# Tuning a nanobody against the ribonuclease VapC

The starting design is a nanobody modelled against VapC, a bacterial ribonuclease. Every structure and binding verdict here comes from computation, and none has been measured.

Target sequence: MAALLLDTCAVLWIANGEDVSQPCRQAVDEAAQNDEILISPITAWEIGTLVRKGRIALSMAPDAWFDAALALPGMRLAPMPPRTLIASAFLPGTPPTDPADRIIAATARAEGLVLVTRDKWLLSYGEEGHVRVLPC

Starting nanobody: EVQLVESGGGLVQAGGSLGLSCSASGLFFIFKAMGWYRQAPGKQREFVARISPVGETNYADTVKGRFTISRDNAKNTVYLQMNSLKPEDTAVYYCSSETISGREYWGQGTLVTVSS

A model of the two together, with the target as the first chain:
């Protein structure tokens, strides 16, 4: 099984134990056994922004929450080097317009990861063949 | 949905031992802190034991040294081994689960009665 990259919403769903598709549950469980669940540093920015805007509420400070999510079994931080950030600006096809989605897609492409998401724009980008996706 | 089902409750004499188990269904058991709470008749529910996703354990002072919490991630099951039982351990024991976001799920409870 390929290593997984969770988009920001997937991190929130999985950490909260919400229902996801059976293929997603199986893939996450397998990846966790191999320490192959990756979270992008851009997700930390997104979570902080969502809390600031009142779009979500957390049980602890956003930085403490993110640290706790990374401490879960099998989770680790994805790399985000300057070349991947630059690549996110030049994605082929019809990429998402949101900068965080672009960075997440570029990370998945650069690192050979399967992107776990429900975002219709990221799923559509996967249908174009530019990133591997797992609907969740 | 997460569903928690306790088993193993029953009647036991003081000084005896009893093992409780709690089967979790739903998702991502490996990411949940699991715990046991108990409620004696006419009392408030009280903490008994907790085990984190990475296996770190915490116990109430009243049960330290007598009770052991453990988890089996392959079976999605958490256990409470209760030794040296006392009549004051008589209670309904509830399995709980908690995510890092503080969302909690509870089982229906299993009755443990310790006779003197």

Numbering runs sequentially along each chain rather than following an antibody scheme.

The nanobody sits on a largely helical surface. In CDR1, F28 and F31 lie against mostly nonpolar target side chains, with P53 of CDR2 alongside. In CDR3, T99, I100 and S101 meet the region around target A15, N16 and W65. Each step makes substitutions in the current lead, the best design so far, and is judged against it.

## Step 1: I30W and P53A

Q: I30 in CDR1 grazes target D29, A32 and P73, while P53 rests on target L72 and P73. What happens when the first grows and the second shrinks?

A: Predicted affinity falls sharply, and the complex cannot be modelled with confidence. Tryptophan may crowd the edge of the site, or alanine may give up useful proline packing.

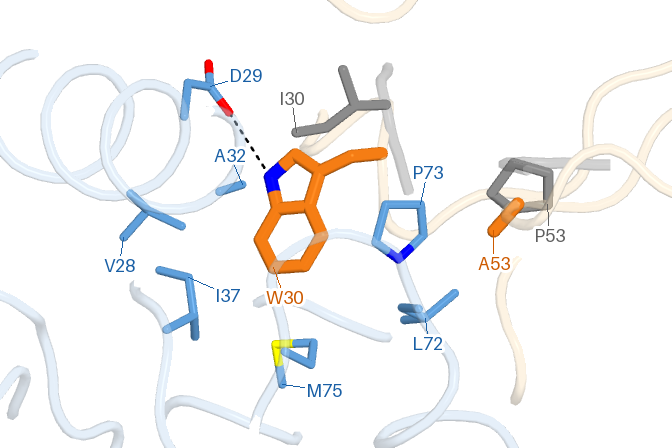
I30W and P53A near target D29, A32, L72 and P73, with old side chains gray, new ones orange and target residues blue. The close-ups each come from a single predicted structure, whose polar contacts are dashed; the text goes by what most predictions agree on, which may be fewer bonds.

## Step 2: F31W and P53M

Q: F31 nestles among target I14, V28, A32, L72, P73 and M75, and P53 shares L72 and P73. How do larger side chains fare at both?

A: The pair is predicted to weaken binding. No reliable pose emerges, so overfilling of this nonpolar patch is only a possible explanation.

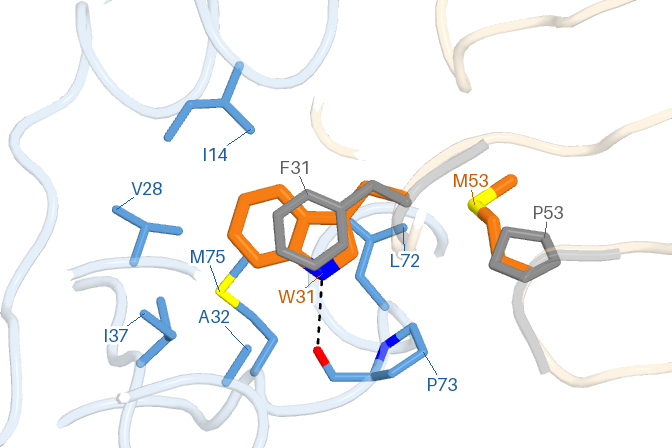
F31W and P53M with target I14, V28, L72, P73 and M75.

## Step 3: F28Y and S101L

Q: F28 lies against target I14, V20, R25 and V28, and S101 hydrogen-bonds to target N16 and W65. What comes of making the first more polar and the second nonpolar?

A: This is predicted to be harmful, and the binding geometry is again uncertain. Leucine cannot make serine's side-chain hydrogen bonds, and tyrosine's hydroxyl may suit its surroundings poorly.

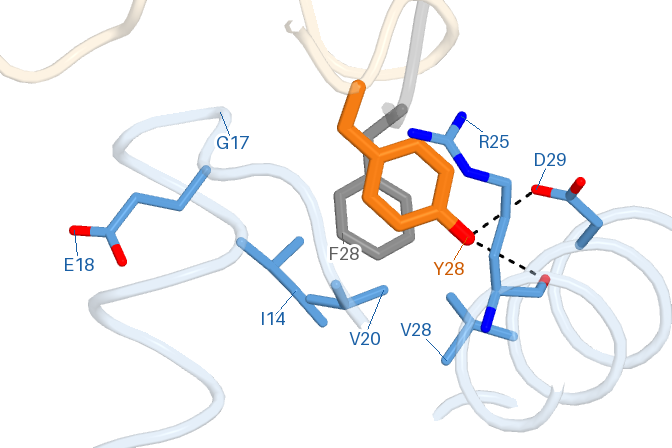
F28Y beside target I14, V20, R25 and V28.

## Step 4: I100L and S101N

Q: I100 touches target A15, W65, A68 and A69, and its backbone hydrogen-bonds to target S59. S101 bonds to target N16 and W65. Do two conservative substitutions matter?

A: Predicted affinity rises greatly, and this design becomes the current lead. L100 keeps isoleucine's contacts. N101 retains serine's partners, packs against target A15, and adds a main-chain hydrogen bond with A15 and a bond to the backbone of target S59. Binder T99 and R103 gain bonds to the backbones of target A15 and G17, respectively. The richer network probably helps, though this step cannot divide the credit.

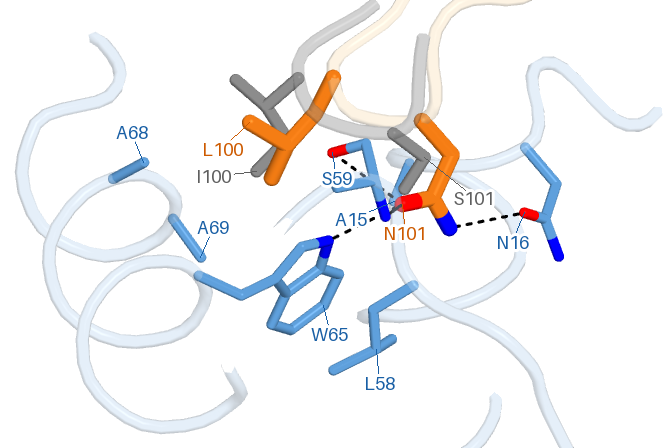
I100L and S101N among target A15, N16, S59, W65 and A68.

## Step 5: Y105D

Q: Y105 in CDR3 hydrogen-bonds to the backbone of target G17. What does a short, acidic side chain do here?

A: It is predicted to strengthen binding and is carried forward. D105 has no lasting contact with the target, but binder N101 gains a bond to the backbone of target A57. The effect may be indirect, through the way CDR3 settles.

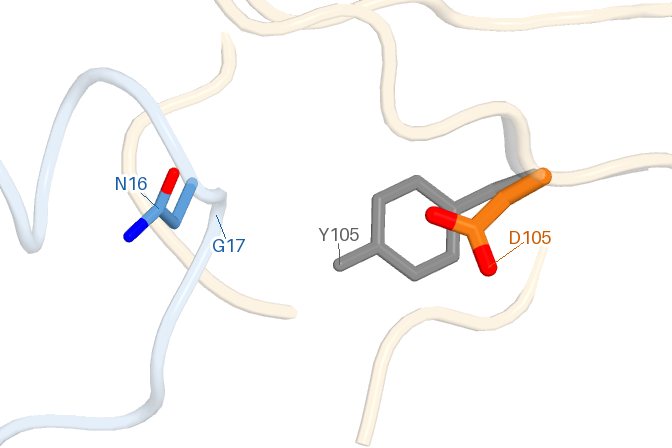
Y105D near target N16 and G17.

## Step 6: L100I and N101S

Q: L100 sits against target A15, W65, A68 and A69, and N101 bonds to target A15, N16, A57, S59 and W65. With D105 present, how do the original residues compare?

A: Predicted affinity falls. I100 makes the same contacts as leucine, while S101 bonds to target A15, N16 and W65 but misses A57 and S59. Binder T99 stops packing on target N16, although binder E1 gains a bond to target D19. Serine's shorter reach is a plausible cause.

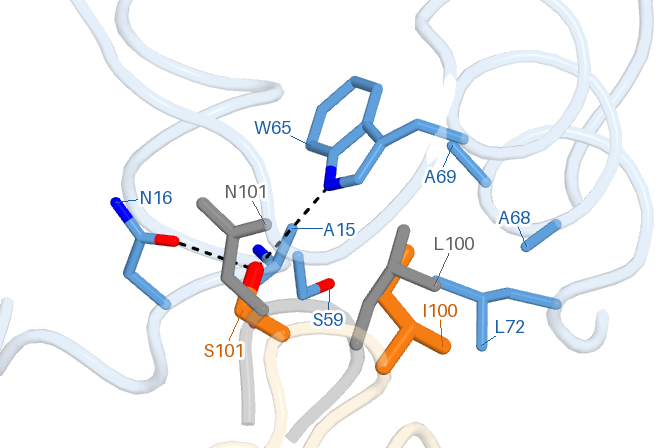
L100I and N101S with target A15, N16, S59 and W65.

## Step 7: I30R

Q: I30 only brushes target D29, A32 and P73. What does a positive charge do here?

A: The substitution is predicted to be harmless but brings no clear gain, so it is not kept. R30 forms a salt bridge with target D29 and leans on target A32. At an exposed edge, competition from water may cancel much of that attraction.

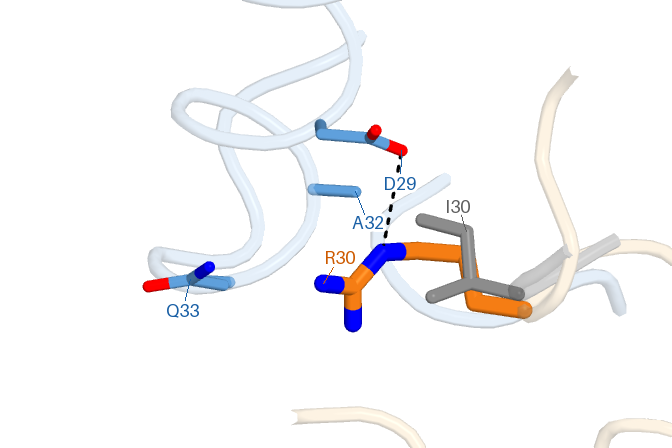
I30R beside target D29, A32 and Q33.

## Step 8: N101H

Q: N101 links target N16 and W65 with the backbones of target A15, A57 and S59. How does histidine, another polar residue, compare?

A: It is predicted to be severely damaging. H101 merely rests against target N16, with all those hydrogen bonds gone. Its ring probably cannot place donors and acceptors where asparagine's compact amide does.

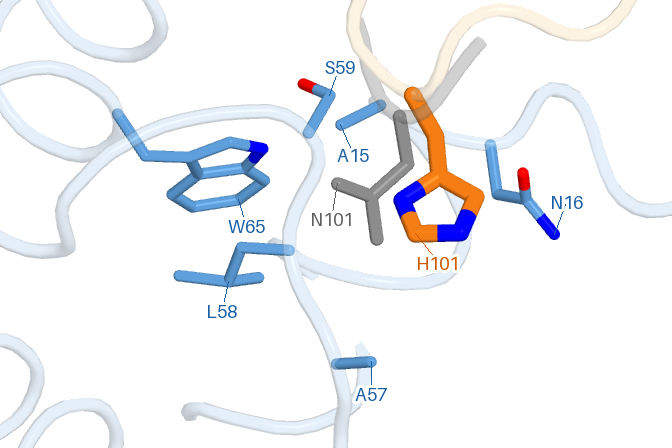
N101H among target A15, N16, A57, S59 and W65.

## Step 9: I30R and K32N

Q: I30 skims target D29, A32 and P73, and its CDR1 neighbour K32 makes no persistent target contact. What if both change together?

A: The combination is predicted to be advantageous and becomes the current lead. R30 pairs with target D29, N32 makes no steady contact, and binder N101 now also packs against target L58. Since I30R alone was neutral, the gain seems to need K32N, by itself or together with the arginine. The contacts do not show why.

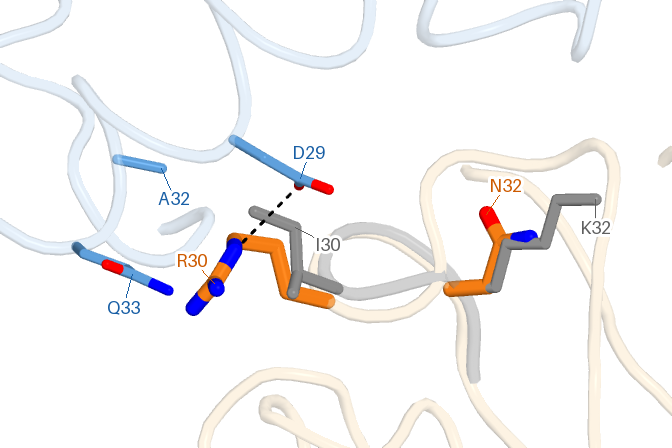
I30R and K32N near target D29, A32 and Q33.

## Step 10: V54I

Q: V54 in CDR2 just reaches target A71. Does an extra carbon make a difference?

A: Predicted affinity is essentially unchanged, and the current lead stays. I54 still only grazes target A71, and binder N101 loses its touch on target L58. The position seems too peripheral for this small addition to count.

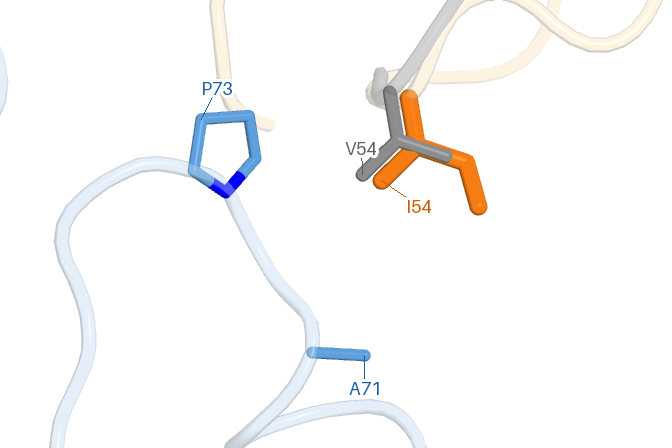
V54I near target A71 and P73.

## Step 11: F28G and N101Y

Q: F28 covers target I14, V20, R25 and V28, while N101 holds its hydrogen bonds between target A15 and S59. What follows from removing one aromatic ring and introducing another?

A: Predicted affinity drops steeply. G28 has no stable contact, though binder L27 takes over target V20, R25 and V28. Y101 packs against target L12, A15, N16 and L58 without hydrogen bonding, and binder R103 loses its bond to target G17. The new packing apparently cannot make up for the combined losses.

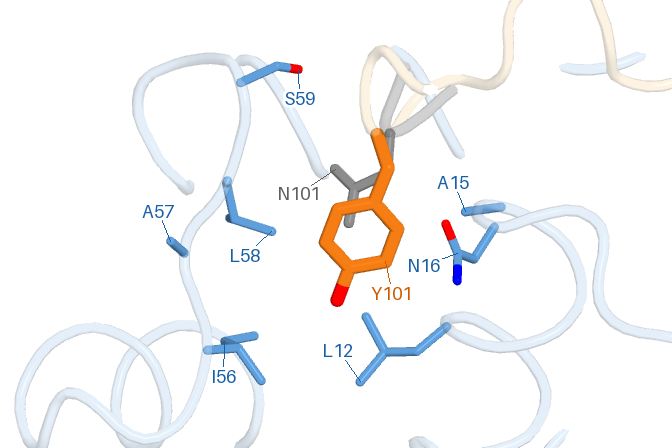
N101Y with target L12, A15, N16 and L58.

## Step 12: R30Y and N101K

Q: R30 forms the salt bridge with target D29, and N101 bonds to target N16, W65 and nearby backbone. How do tyrosine and lysine fare in these roles?

A: Together they are predicted to weaken binding greatly. Y30 hydrogen-bonds to target D29 and packs on D29 and A32, while binder F31 loses contact with target A32. K101 touches only target N16. This resembles the histidine result, suggesting that the lost network matters, though R30Y may contribute.

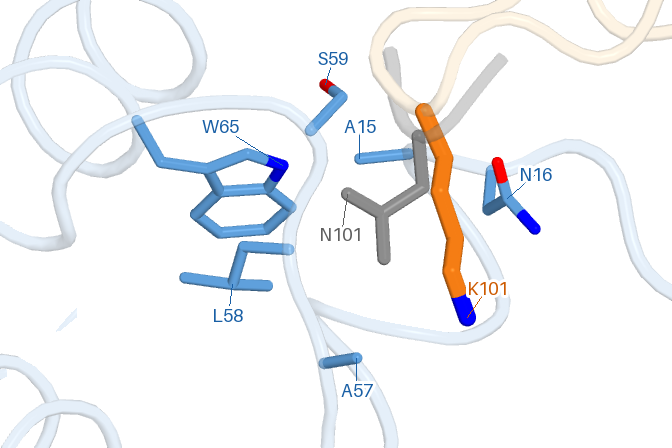
N101K beside target A15, N16, S59 and W65.

## Step 13: R30L and N101S

Q: R30 pairs with target D29, and N101 reaches from target A15 and N16 across to A57, S59 and W65. What happens with a nonpolar residue at the first and a shorter one at the second?

A: The pair is predicted to be very harmful. L30 touches target A32 but cannot form a salt bridge. S101 keeps its bonds to target A15 and N16 and loses the rest. Binder F31 also parts from target P73, so both loops probably share in the decline.

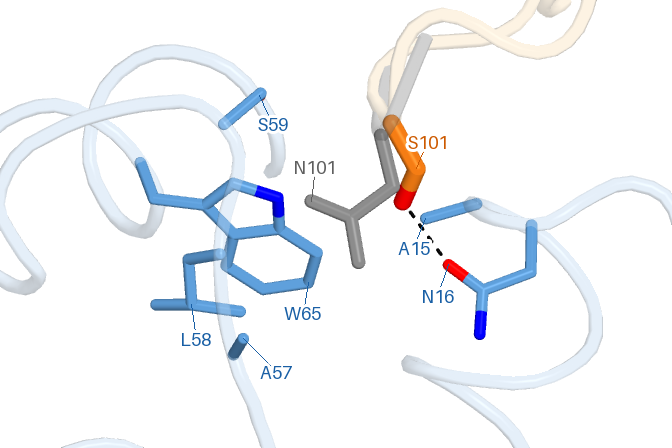
N101S among target A15, N16, A57, S59 and W65.

## Step 14: R30K and L100V

Q: R30 binds the charge of target D29, and L100 fits against target A15, W65, A68 and A69. What if each is shortened but keeps its character?

A: There is a large fall in predicted affinity. K30 bonds to the backbone of target D29 and touches target A32, with no salt bridge. V100 keeps target S59 and W65 and gains L72, but loses A15, A68 and A69. Binder N101 also stops packing on target W65. Valine may be too short for this hollow, although its effect is not isolated.

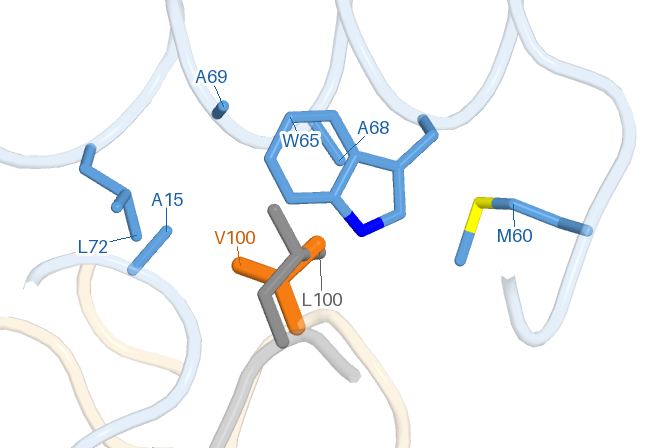
L100V with target A15, W65, A68, A69 and L72.

## Step 15: G26A and N101S

Q: G26 in CDR1 lightly touches target R25, and N101 bonds to target A15, N16, A57, S59 and W65. What results from alanine at the first and serine at the second?

A: The change is predicted to be damaging. A26 remains a marginal neighbour of target R25. S101 engages only target A15 and N16, and binder R103 no longer packs on N16. The thinner CDR3 network is the likelier explanation.

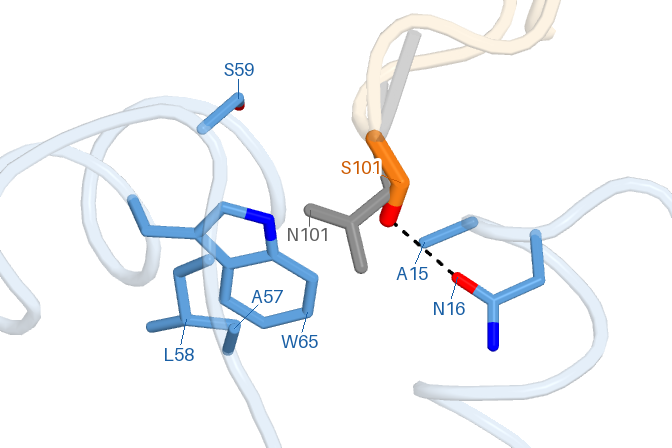
N101S near target A15, N16, L58 and W65.

## Step 16: F31M and T99I

Q: F31 fills the patch around target I14, V28, L72 and M75. T99 bonds to the backbone of target A15 and touches target N16. How do two aliphatic replacements perform?

A: Binding is predicted to weaken severely, and the model finds no trustworthy pose. Methionine lacks the ring's broad, rigid face and isoleucine lacks threonine's hydroxyl, so either could be responsible.

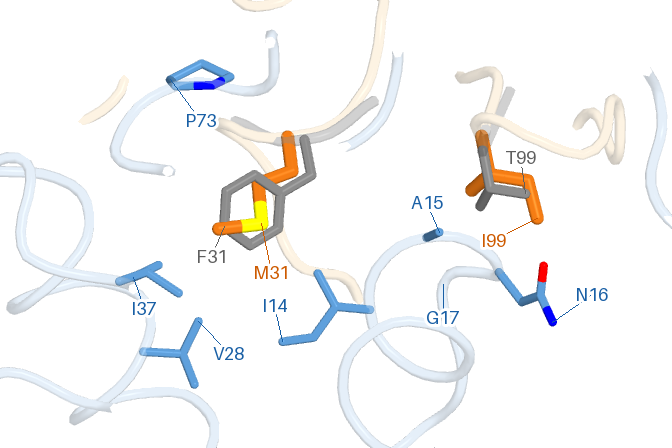
F31M and T99I with target I14, A15, N16, V28 and P73.

## Step 17: F28M and F31Y

Q: F28 and F31 both touch target I14 and V28, with F28 extending to V20 and R25, and F31 to A32, L72, P73 and M75. What do methionine and tyrosine make of this surface?

A: Predicted affinity declines. M28 keeps the same neighbours, and Y31 loses target A32 but gains a bond to the backbone of target P73. The contacts explain little here. A looser fit or the cost of burying a hydroxyl might be involved.

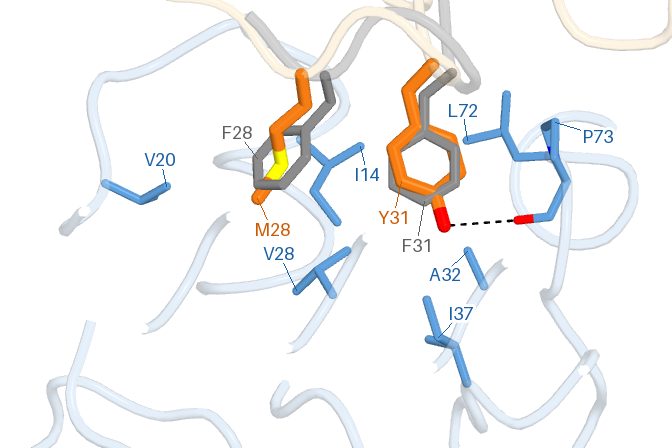
F28M and F31Y among target I14, V20, V28, L72 and P73.

## Step 18: N101S

Q: N101 bonds to target A15, N16, A57, S59 and W65 and packs against target L58. What does serine do on its own?

A: It is predicted to be harmful. S101 holds target A15 and N16 but loses A57, L58, S59 and W65, apparently because it cannot span the site. This alone could account for step 15, and it suggests that R30L added to the larger loss in step 13.

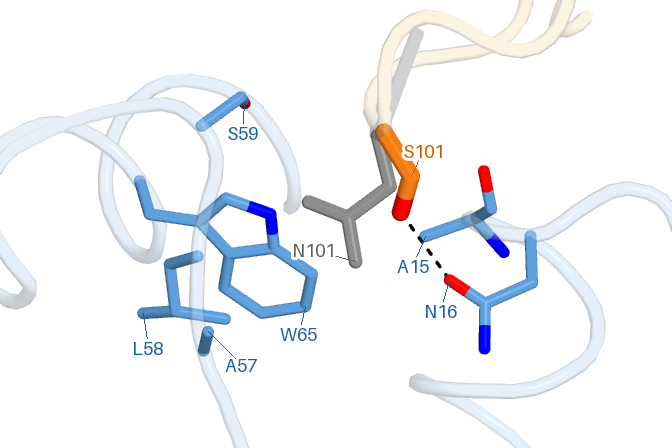
N101S with target A15, N16, A57, L58, S59 and W65.

## The final design

The best design is the one from step 9, carrying I30R, K32N, I100L, S101N and Y105D. Its interface is modelled with confidence, and its predicted affinity is far above that of the start.

Final nanobody: EVQLVESGGGLVQAGGSLGLSCSASGLFFRFNAMGWYRQAPGKQREFVARISPVGETNYADTVKGRFTISRDNAKNTVYLQMNSLKPEDTAVYYCSSETLNGREDWGQGTLVTVSS

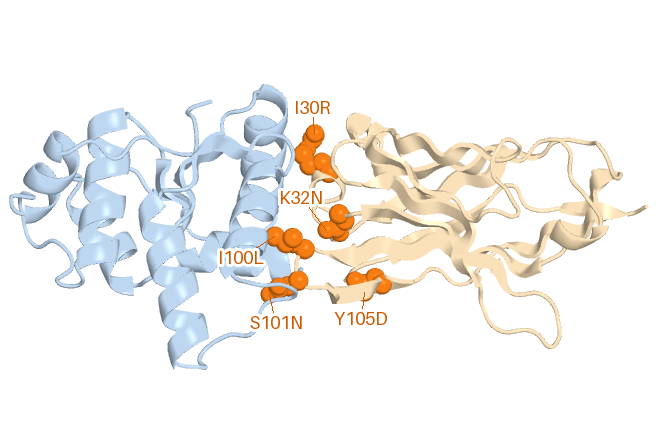
The final complex, with the target pale blue, the binder pale orange and side chains that differ from the start as orange spheres.

## What this target wants from a binder

In CDR3, the predictions most clearly favor asparagine at binder position 101, where a compact amide and its main chain link target N16 and W65 with the backbones of A15, A57 and S59. Serine appears too short, and histidine, tyrosine and lysine lose the hydrogen bonds. Beside it, they favor leucine at 100 for the nonpolar hollow of target A15, W65, A68 and A69, though its advantage over isoleucine is not isolated. Binder T99 and R103 add bonds to the target backbone.

On the nonpolar surface around target I14, V28, L72 and P73, the predictions favor keeping binder F28, F31 and P53. Every design that replaces one fares worse, although always with a second substitution present.

At the rim, they favor binder R30 facing target D29, in combination with N32, and aspartate over tyrosine at binder position 105. Neither N32 nor D105 steadily touches the target, so residues outside the contact surface deserve attention too. The things to avoid are bulk at position 101, shortening at 100 or 101, and counting on a new salt bridge alone to raise predicted affinity.